The target was a 2'-5' RNA ligase family protein from Cyanophyceae.

Target sequence: MNKLACYACPTGALADQIQDFLDASEKVLGPNAAHAGLPYCTLIDLFEETTSAVPLYAQSLDRAYKLNRRSRPDPVLTLEGFKQSPAHLELALTAPWLRQLMVSFTCTVKSPTRKAPLPLQDHLGIVLANGYPANQAAELLHRAQAMIRLDCPSHWELRLYQRSLDGRWLLHQSWDLGAGQPGPAAAA

Starting minibinder sequence: ALIEVDLPRDRRLWDRVKRPLASYPQYAYRDEGAPKLAVDAPNRDAERVLRIARARGFRPRVVLRD

Structure prediction before any mutation:
Amino acid sequence: MNKLACYACPTGALADQIQDFLDASEKVLGPNAAHAGLPYCTLIDLFEETTSAVPLYAQSLDRAYKLNRRSRPDPVLTLEGFKQSPAHLELALTAPWLRQLMVSFTCTVKSPTRKAPLPLQDHLGIVLANGYPANQAAELLHRAQAMIRLDCPSHWELRLYQRSLDGRWLLHQSWDLGAGQPGPAAAA
Amino acid sequence: ALIEVDLPRDRRLWDRVKRPLASYPQYAYRDEGAPKLAVDAPNRDAERVLRIARARGFRPRVVLRD
């Protein structure tokens, strides 16, 4: 059994800045849980499936994408800014149309080998740091604010990933999502 | 057609709408903590799904027509 997941992924400058933040924070402060995963917005969390079932998910997701594309807004998502709790730092997002796309997919996809309901993510965000000691919180936030620019348009993709048994990530397919833009709080 | 139904917090009440619509594919999920039910029905059945959900005291809406 392999694991599959769906992400909304920034590209270009925003993706590079997030990666630069992750690299810098690991070098200066040591690793935290954010360094163990993909620096993307989870839409469907990891779930068990067979490798032979992957085309079923790709085809179903493609169908849901095409059915929902007519109503796709511009921008497709809003960056709500950095949100921090005691051991968690994220770039918060809202994307109602993307939620609708993912609900359409999860409601209609069929697989004879799936053991559990698809784990649709309740809220949307990119985890920038997680599980760090409390004395790192302020520095992590300040570094994210300095390194990750939210004040210009960004470009996003929907991606279907497989995590193999050896822990490697394989991109199966991507779909264009269009532009993200900062919300009022993030634009300040 | 994709129909979305607001669900009450109490999971015991969900069958009041899920059971009469059991012939259609369904998916219960949360949206920013709010529980919801997605129902996939043919376009010709959309009004029937709305009527059934409303008769059981729920608030449905059509979110997609295919």
């Amino acid at each position: 059994m392999n694991k599959l997941a769906c992400y909304a992924c920034p590209t270009g400058a925003l993706a590079d800045q997030i990666q630069d933040f992750l690299d810098a924070s690991e070098k200066v402060l040591g690793p935290n849980a954010a360094h163990a995963g993909l620096p993307y917005c989870t839409l469907i969390d990891l779930f068990e499936e067979t490798t032979s079932a992957v085309p079923l998910y790709a085809q179903s997701l493609d169908r849901a994408y095409k059915l929902n594309r007519r109503s796709r807004p511009d921008p497709v998502l809003t960056l709500e800014g950095f949100k921090q709790s005691p051991a968690h730092l994220e770039l918060a997002l809202t994307a109602p149309w993307l939620r609708q796309l993912m609900v359409s997919f999860t409601c209609t996809v069929k697989s004879p080998t799936r053991k559990a309901p698809l784990p649709l993510q309740d809220h949307l965000g990119i985890v920038l740091a997680n599980g760090y000691p409390a004395n790192q919180a302020a520095e992590l936030l300040h570094r994210a604010q300095a390194m990750i620019r939210l004040d210009c348009p960004s470009h996003w993709e929907l991606r279907l990933y497989q995590r193999s048994l050896d822990g490697r990530w394989l991109l199966h397919q991507s779909w264009d999502l269009g532009a993200g833009q900062p919300g009022p709080a993030a634009a300040a | 057609a994709l129909i979305e139904v607001d669900l009450p917090r109490d999971r015991r009440l969900w069958d009041r709408v899920k059971r009469p619509l059991a012939s259609y594919p369904q998916y219960a999920y949360r949206d920013e903590g709010a529980p919801k039910l997605a129902v996939d029905a043919p376009n010709r059945d959309a009004e029937r799904v709305l009527r059934i959900a409303r008769a059981r005291g729920f608030r449905p809406r059509v979110v997609l027509r295919d």

All structures and binding outcomes described here were computational predictions, and none was measured experimentally.

## Mutant 1: D40Y

The first replacement, D40Y, fell in the third strand of the binder, where the aspartate rested against T108 in a helix of the target. The modelled interaction became much stronger, and the mutant became the current lead. Y40 lay against the same threonine. A broad aromatic ring probably covered it better than a short carboxylate, which is costly to shield from water without a charged partner.

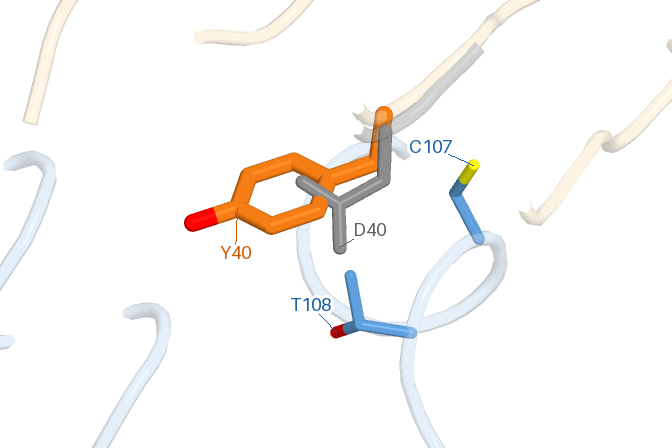
D40Y is shown beside target C107 and T108, with the old side chain in gray, the new one in orange and the target's residues in blue. Only one of the repeated predictions is pictured each time, with dashes for its possible hydrogen bonds; some don't hold up in repeat predictions, and the text doesn't count them.

## Mutant 2: R30K

Binder R30, in the second strand, lay against D122 in a target loop, and R30K exchanged it for the other strongly basic residue. This mutant ranked lower than the current lead, so arginine stayed. K30 still touched D122, and the contacts therefore did not explain the loss. The longer reach and flat guanidinium group of arginine may have suited the site in a way that positive charge alone did not.

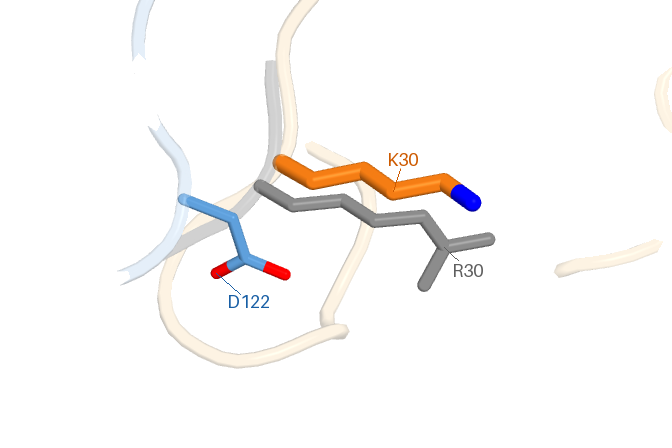
R30K is shown next to target D122.

## Mutant 3: G33R

G33R added a long, charged side chain to the binder loop following the second strand, where the glycine backbone formed a hydrogen bond with target D122. The mutant ranked far lower and was discarded. It could not be placed reliably on the target, leaving no new contacts to interpret. Although an arginine near an aspartate might seem attractive, glycine permits backbone angles and close approaches that other residues disfavor, and the loop may have needed that freedom.

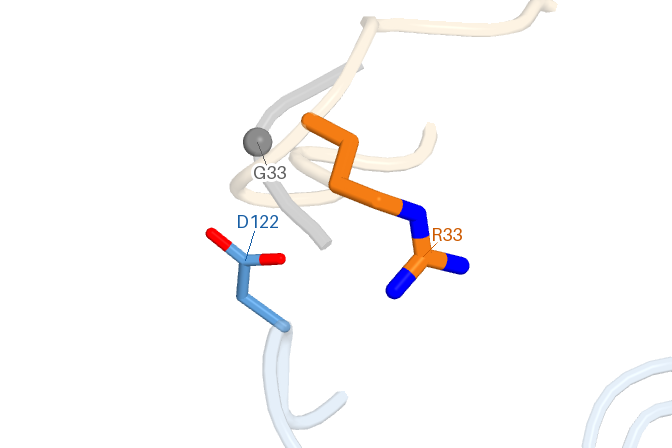
G33R is shown near target D122, with the mutant overlaid on the pose of the earlier design.

## Mutant 4: D66V

The binder's C-terminal residue, D66, touched L67 in a target helix. D66V made this position hydrophobic and greatly weakened the modelled interaction, so the aspartate was retained. No dependable binding arrangement emerged for the mutant. The original contact offered little explanation, since valine would ordinarily be a reasonable neighbor for leucine. The exposed chain end may have been better served by an acidic side chain.

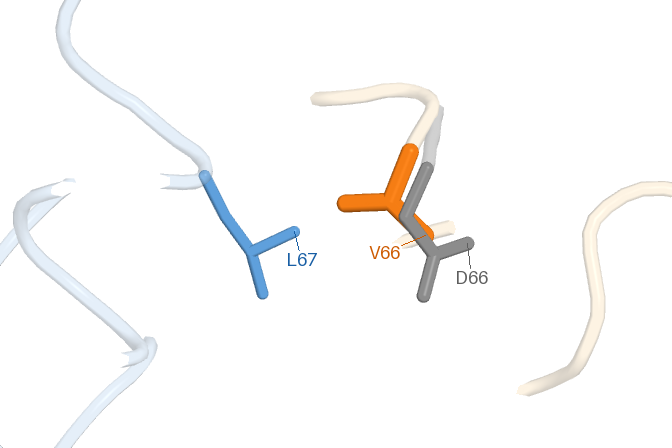
D66V is shown alongside target L67.

## Mutant 5: L2H

In the binder's first strand, L2 sat against S104 of the target helix that also carried T108. L2H substituted a polar ring for the aliphatic side chain. The result ranked well below the current lead and was not carried forward. Its position on the target was uncertain, so no contacts could be assigned to H2. One plausible reading was that this spot against the helix required the size and flexible, nonpolar shape of leucine.

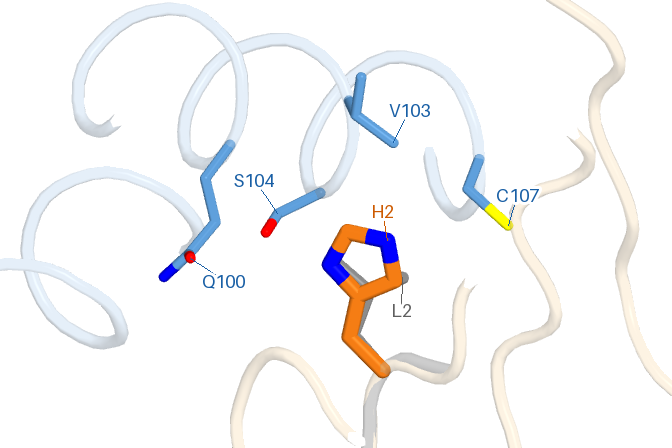
L2H is shown near target Q100, V103, S104 and C107, with the mutant superimposed on the earlier design's pose.

## Mutant 6: L64V

L64V shortened a side chain in the binder's fourth strand that made a hydrophobic contact with target L67. The modelled interaction was much weaker, and L64 was kept. V64 still reached L67 and also touched target Q100, so the loss was not a matter of a missing partner. The shorter valine may have filled the space less well, but the contacts alone did not account for so large a change.

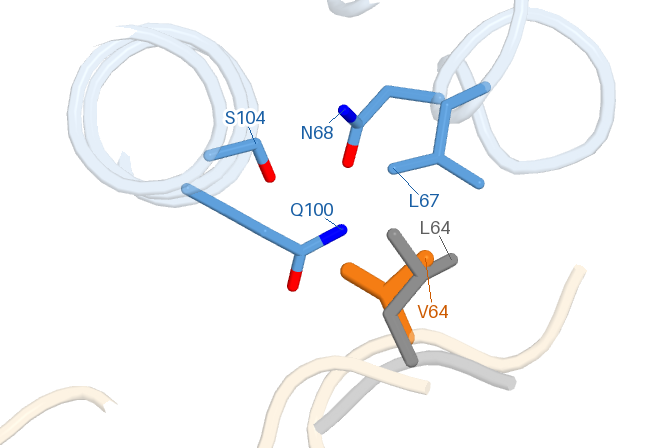
L64V is shown among target L67, N68, Q100 and S104.

## Mutant 7: P25Q/V63L

P25Q/V63L altered two binder residues at the margin of the interface. P25, in the second strand, only grazed target C107, and V63, in the fourth, scarcely reached target Q100. The double mutant ranked higher and took over as the current lead, with Y40 still in place.

Q25 formed a hydrogen bond to the backbone of target T108, and L63 settled against Q100. Both changes were chemically sensible, as glutamine offered an amide that proline lacked and leucine extended farther than valine. Neither was tested alone, so the gain could not be assigned to one of them.

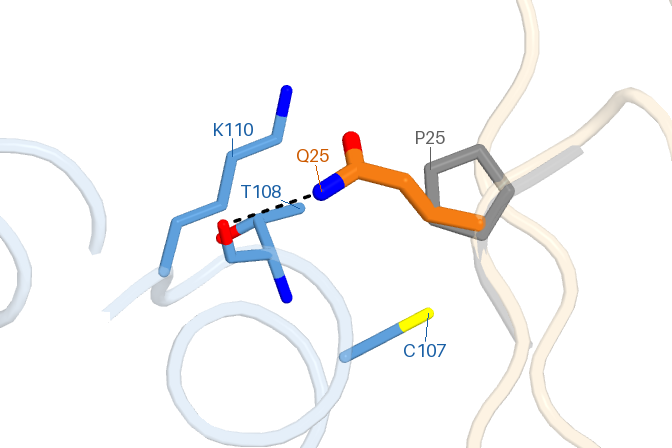
P25Q is shown with target C107, T108 and K110.

## Mutant 8: R30T/R59A

The next pair of replacements, R30T/R59A, removed two binder arginines. In the current lead, R30 lay against target D122 and shared a backbone hydrogen bond with target R99, whereas R59, in the fourth strand, had no consistent contact with the target. A large weakening of the modelled interaction followed, and both arginines were retained.

T30 preserved the bond to R99 and formed a hydrogen bond to D122, while A59 remained out of steady contact. Nearby, binder Y27 lost its hydrogen bond to the backbone of target L120, and binder D31 no longer rested on R99. D31 also took the place of binder E32 as the negative charge close to D122. These shifts suggested that R30 helped to position the strand, in keeping with R30K, although an effect of R59A on the binder's fold could not be excluded.

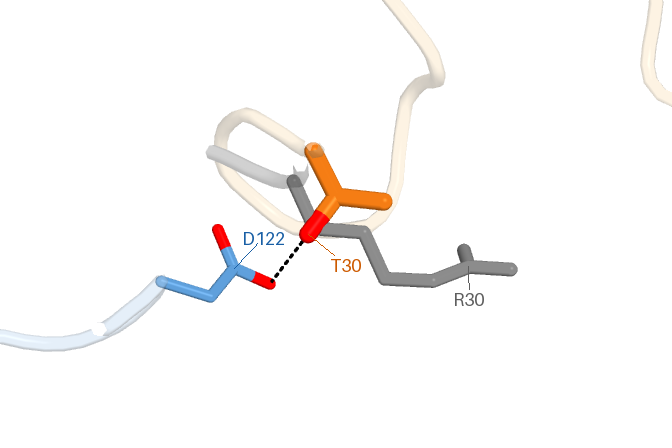
R30T is shown beside target D122.

## Mutant 9: D66K

D66K reversed the side-chain charge at the binder's C terminus, where the aspartate still touched target L67. The current lead outranked this mutant and remained unchanged. K66 maintained the contact with L67, which left the decline without a clear structural cause. Since both valine and lysine had fallen short, the negative charge may have been useful here, perhaps by balancing the binder's many arginines.

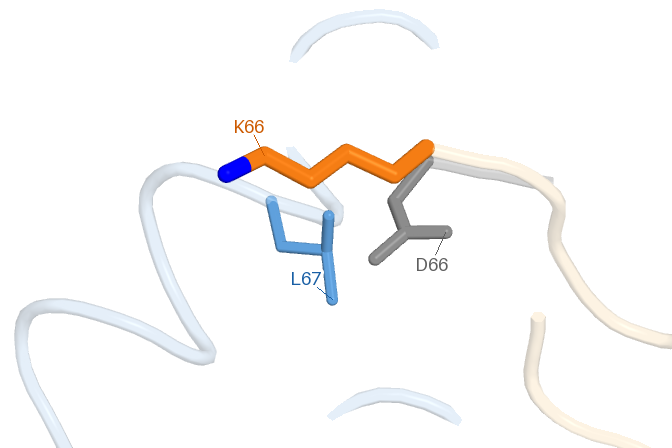
D66K is shown next to target L67.

## Mutant 10: L2A

In the current lead, binder L2 spanned V103, S104 and C107 on one face of the target helix. L2A trimmed it to a methyl group. The mutant fell far down the ranking and was set aside. As with histidine, the prediction gave no trustworthy placement of the binder. Alanine was presumably too small to cover this largely nonpolar patch, so hydrophobic character alone appeared insufficient.

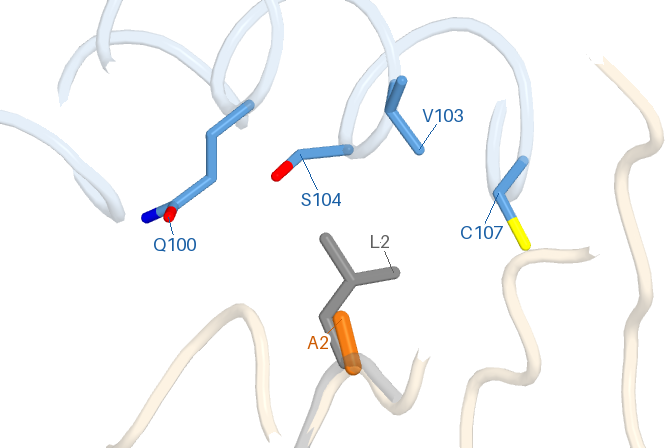
L2A is shown near target Q100, V103, S104 and C107, with the mutant placed in the earlier design's pose.

## Mutant 11: L2Y

L2Y put a large aromatic residue in place of the same binder leucine, which contacted target V103, S104 and C107. The modelled interaction weakened sharply, and leucine again stayed. The geometry of the mutant complex was too uncertain to interpret. With a smaller residue and two different rings all ranking far lower, the likeliest inference was a closely fitted site that favored a medium-sized aliphatic side chain.

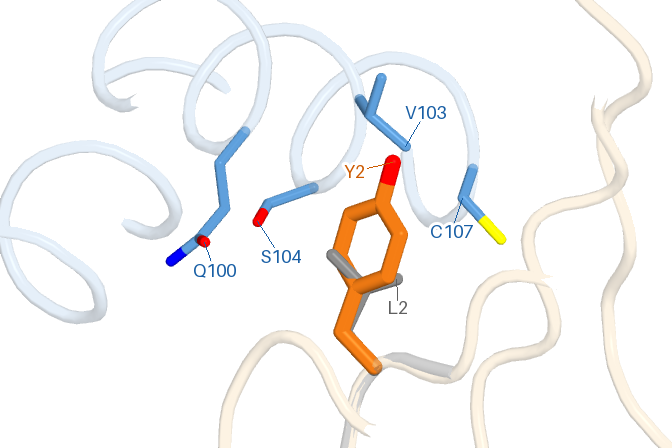
L2Y is shown near target Q100, V103, S104 and C107, with the mutant aligned to the pose of the earlier design.

## Mutant 12: Y27S

Y27, in the binder's second strand, lay between T106 and C107 of the target helix and L118 and L120 of the target loop, and it formed hydrogen bonds to the backbone of both leucines. Y27S retained a hydroxyl group but removed the ring. It ranked lower and was not adopted. S27 touched only C107, and the hydrogen bonds were gone. Serine was probably too short to fill the hydrophobic space between helix and loop.

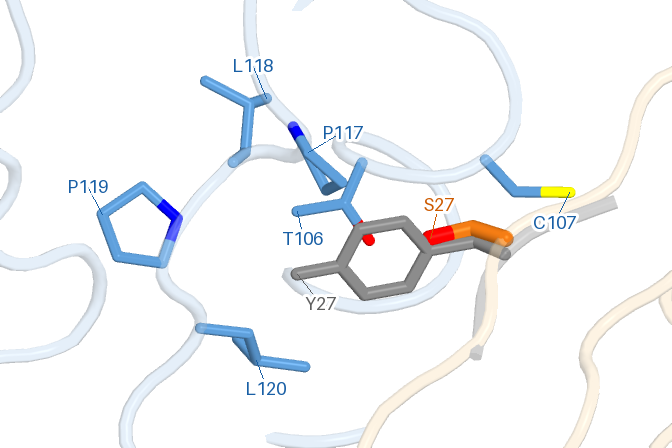
Y27S is shown with target T106, C107, P117, L118, P119 and L120.

## Mutant 13: Y29F

Farther along the same binder strand, Y29 rested on target V103 and L120, and Y29F removed its hydroxyl group. The modelled interaction was essentially unchanged, so the current lead kept its tyrosine. F29 met the same hydrophobic residues. The ring apparently supplied the useful contact, with the hydroxyl neither helping nor hindering appreciably.

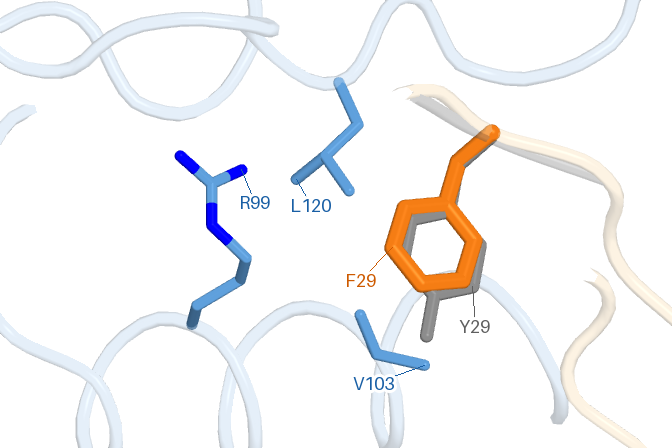
Y29F is shown beside target R99, V103 and L120.

## Mutant 14: Y27F

Y27F removed the hydroxyl from the binder tyrosine that contacted target T106, C107, L118 and L120 and was hydrogen-bonded to the backbone of the two leucines. The modelled interaction grew stronger, and this mutant became the current lead.

F27 kept the contacts with both helix and loop, but not the hydrogen bonds. A buried hydroxyl must give up its interactions with water, and those bonds may not have repaid the cost. Taken with Y27S, the result suggested that the ring was the valuable part of the residue.

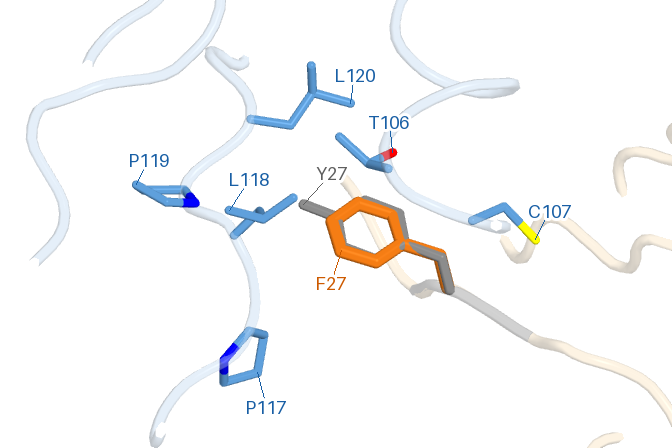
Y27F is shown among target T106, C107, P117, L118, P119 and L120.

## Mutant 15: F27L/Y40I

F27L/Y40I exchanged two aromatic binder residues for aliphatic ones. F27 had bridged target T106 and C107 with L118 and L120, while Y40 had covered target T108. The mutant ranked much lower, and both rings were kept.

L27 touched T106 and C107 but no longer reached the loop leucines, and I40 lay against C107 instead of T108. In addition, binder L2 lost contact with target V103 and S104, and binder Q25 lost its hydrogen bond to T108. The smaller side chains may have let the binder shift along the helix, although the shares of the two replacements could not be separated.

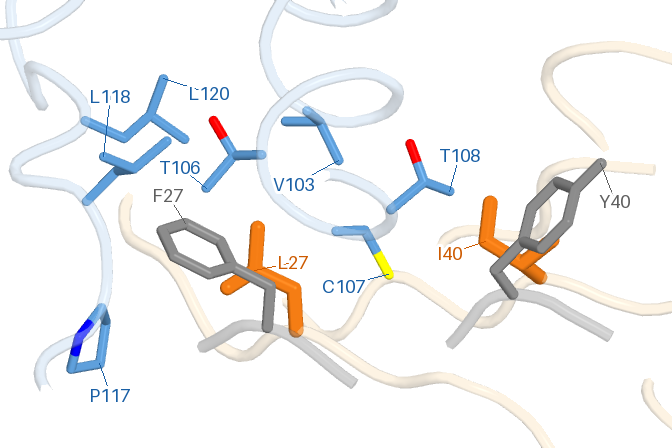
F27L/Y40I is shown with target V103, T106, C107, T108, P117, L118 and L120.

## The final design and the target's preferences

The best design overall was mutant 14, which carried P25Q/Y27F/D40Y/V63L. It ranked far above the starting binder, and its interface was predicted with confidence.

Final sequence: ALIEVDLPRDRRLWDRVKRPLASYQQFAYRDEGAPKLAVYAPNRDAERVLRIARARGFRPRVLLRD

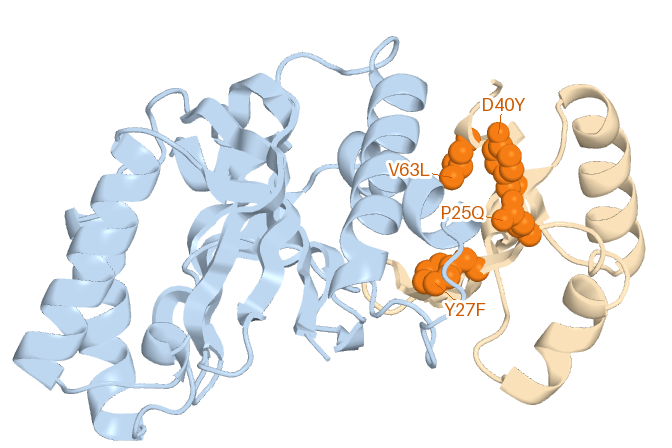
The complete final complex is shown with the target in pale blue, the binder in pale orange and the side chains that differ from the start as orange spheres.

The predictions favored a binder that covered the target helix from V103 to T108, and the adjacent L118 and L120, with well-fitted hydrophobic side chains. This meant leucine at binder position 2, phenylalanine at 27, either tyrosine or phenylalanine at 29 and tyrosine at 40. Binder A38 also contacted target C107 but was never varied. At the margins, binder Q25 and L63 were favored as a pair, reaching target T108 and Q100, while L64 and an acidic residue at 66 were preferred beside target L67.

The polar part of the interface was carried by binder residues 30 to 33. Arginine at 30 and glycine at 33 were favored beside target D122. Binder D31 formed a salt bridge with target R99, and binder E32 made hydrogen bonds with target D122 and H123, though neither was tested by replacement.

The predictions argued against shrinking binder positions 2, 27 or 64, placing a ring at 2, adding a bulky side chain at 33, or giving up R30 or D66. Similar chemistry did not ensure a similar result, and at position 27 a nonpolar aromatic ring was preferred even at the expense of hydrogen bonds.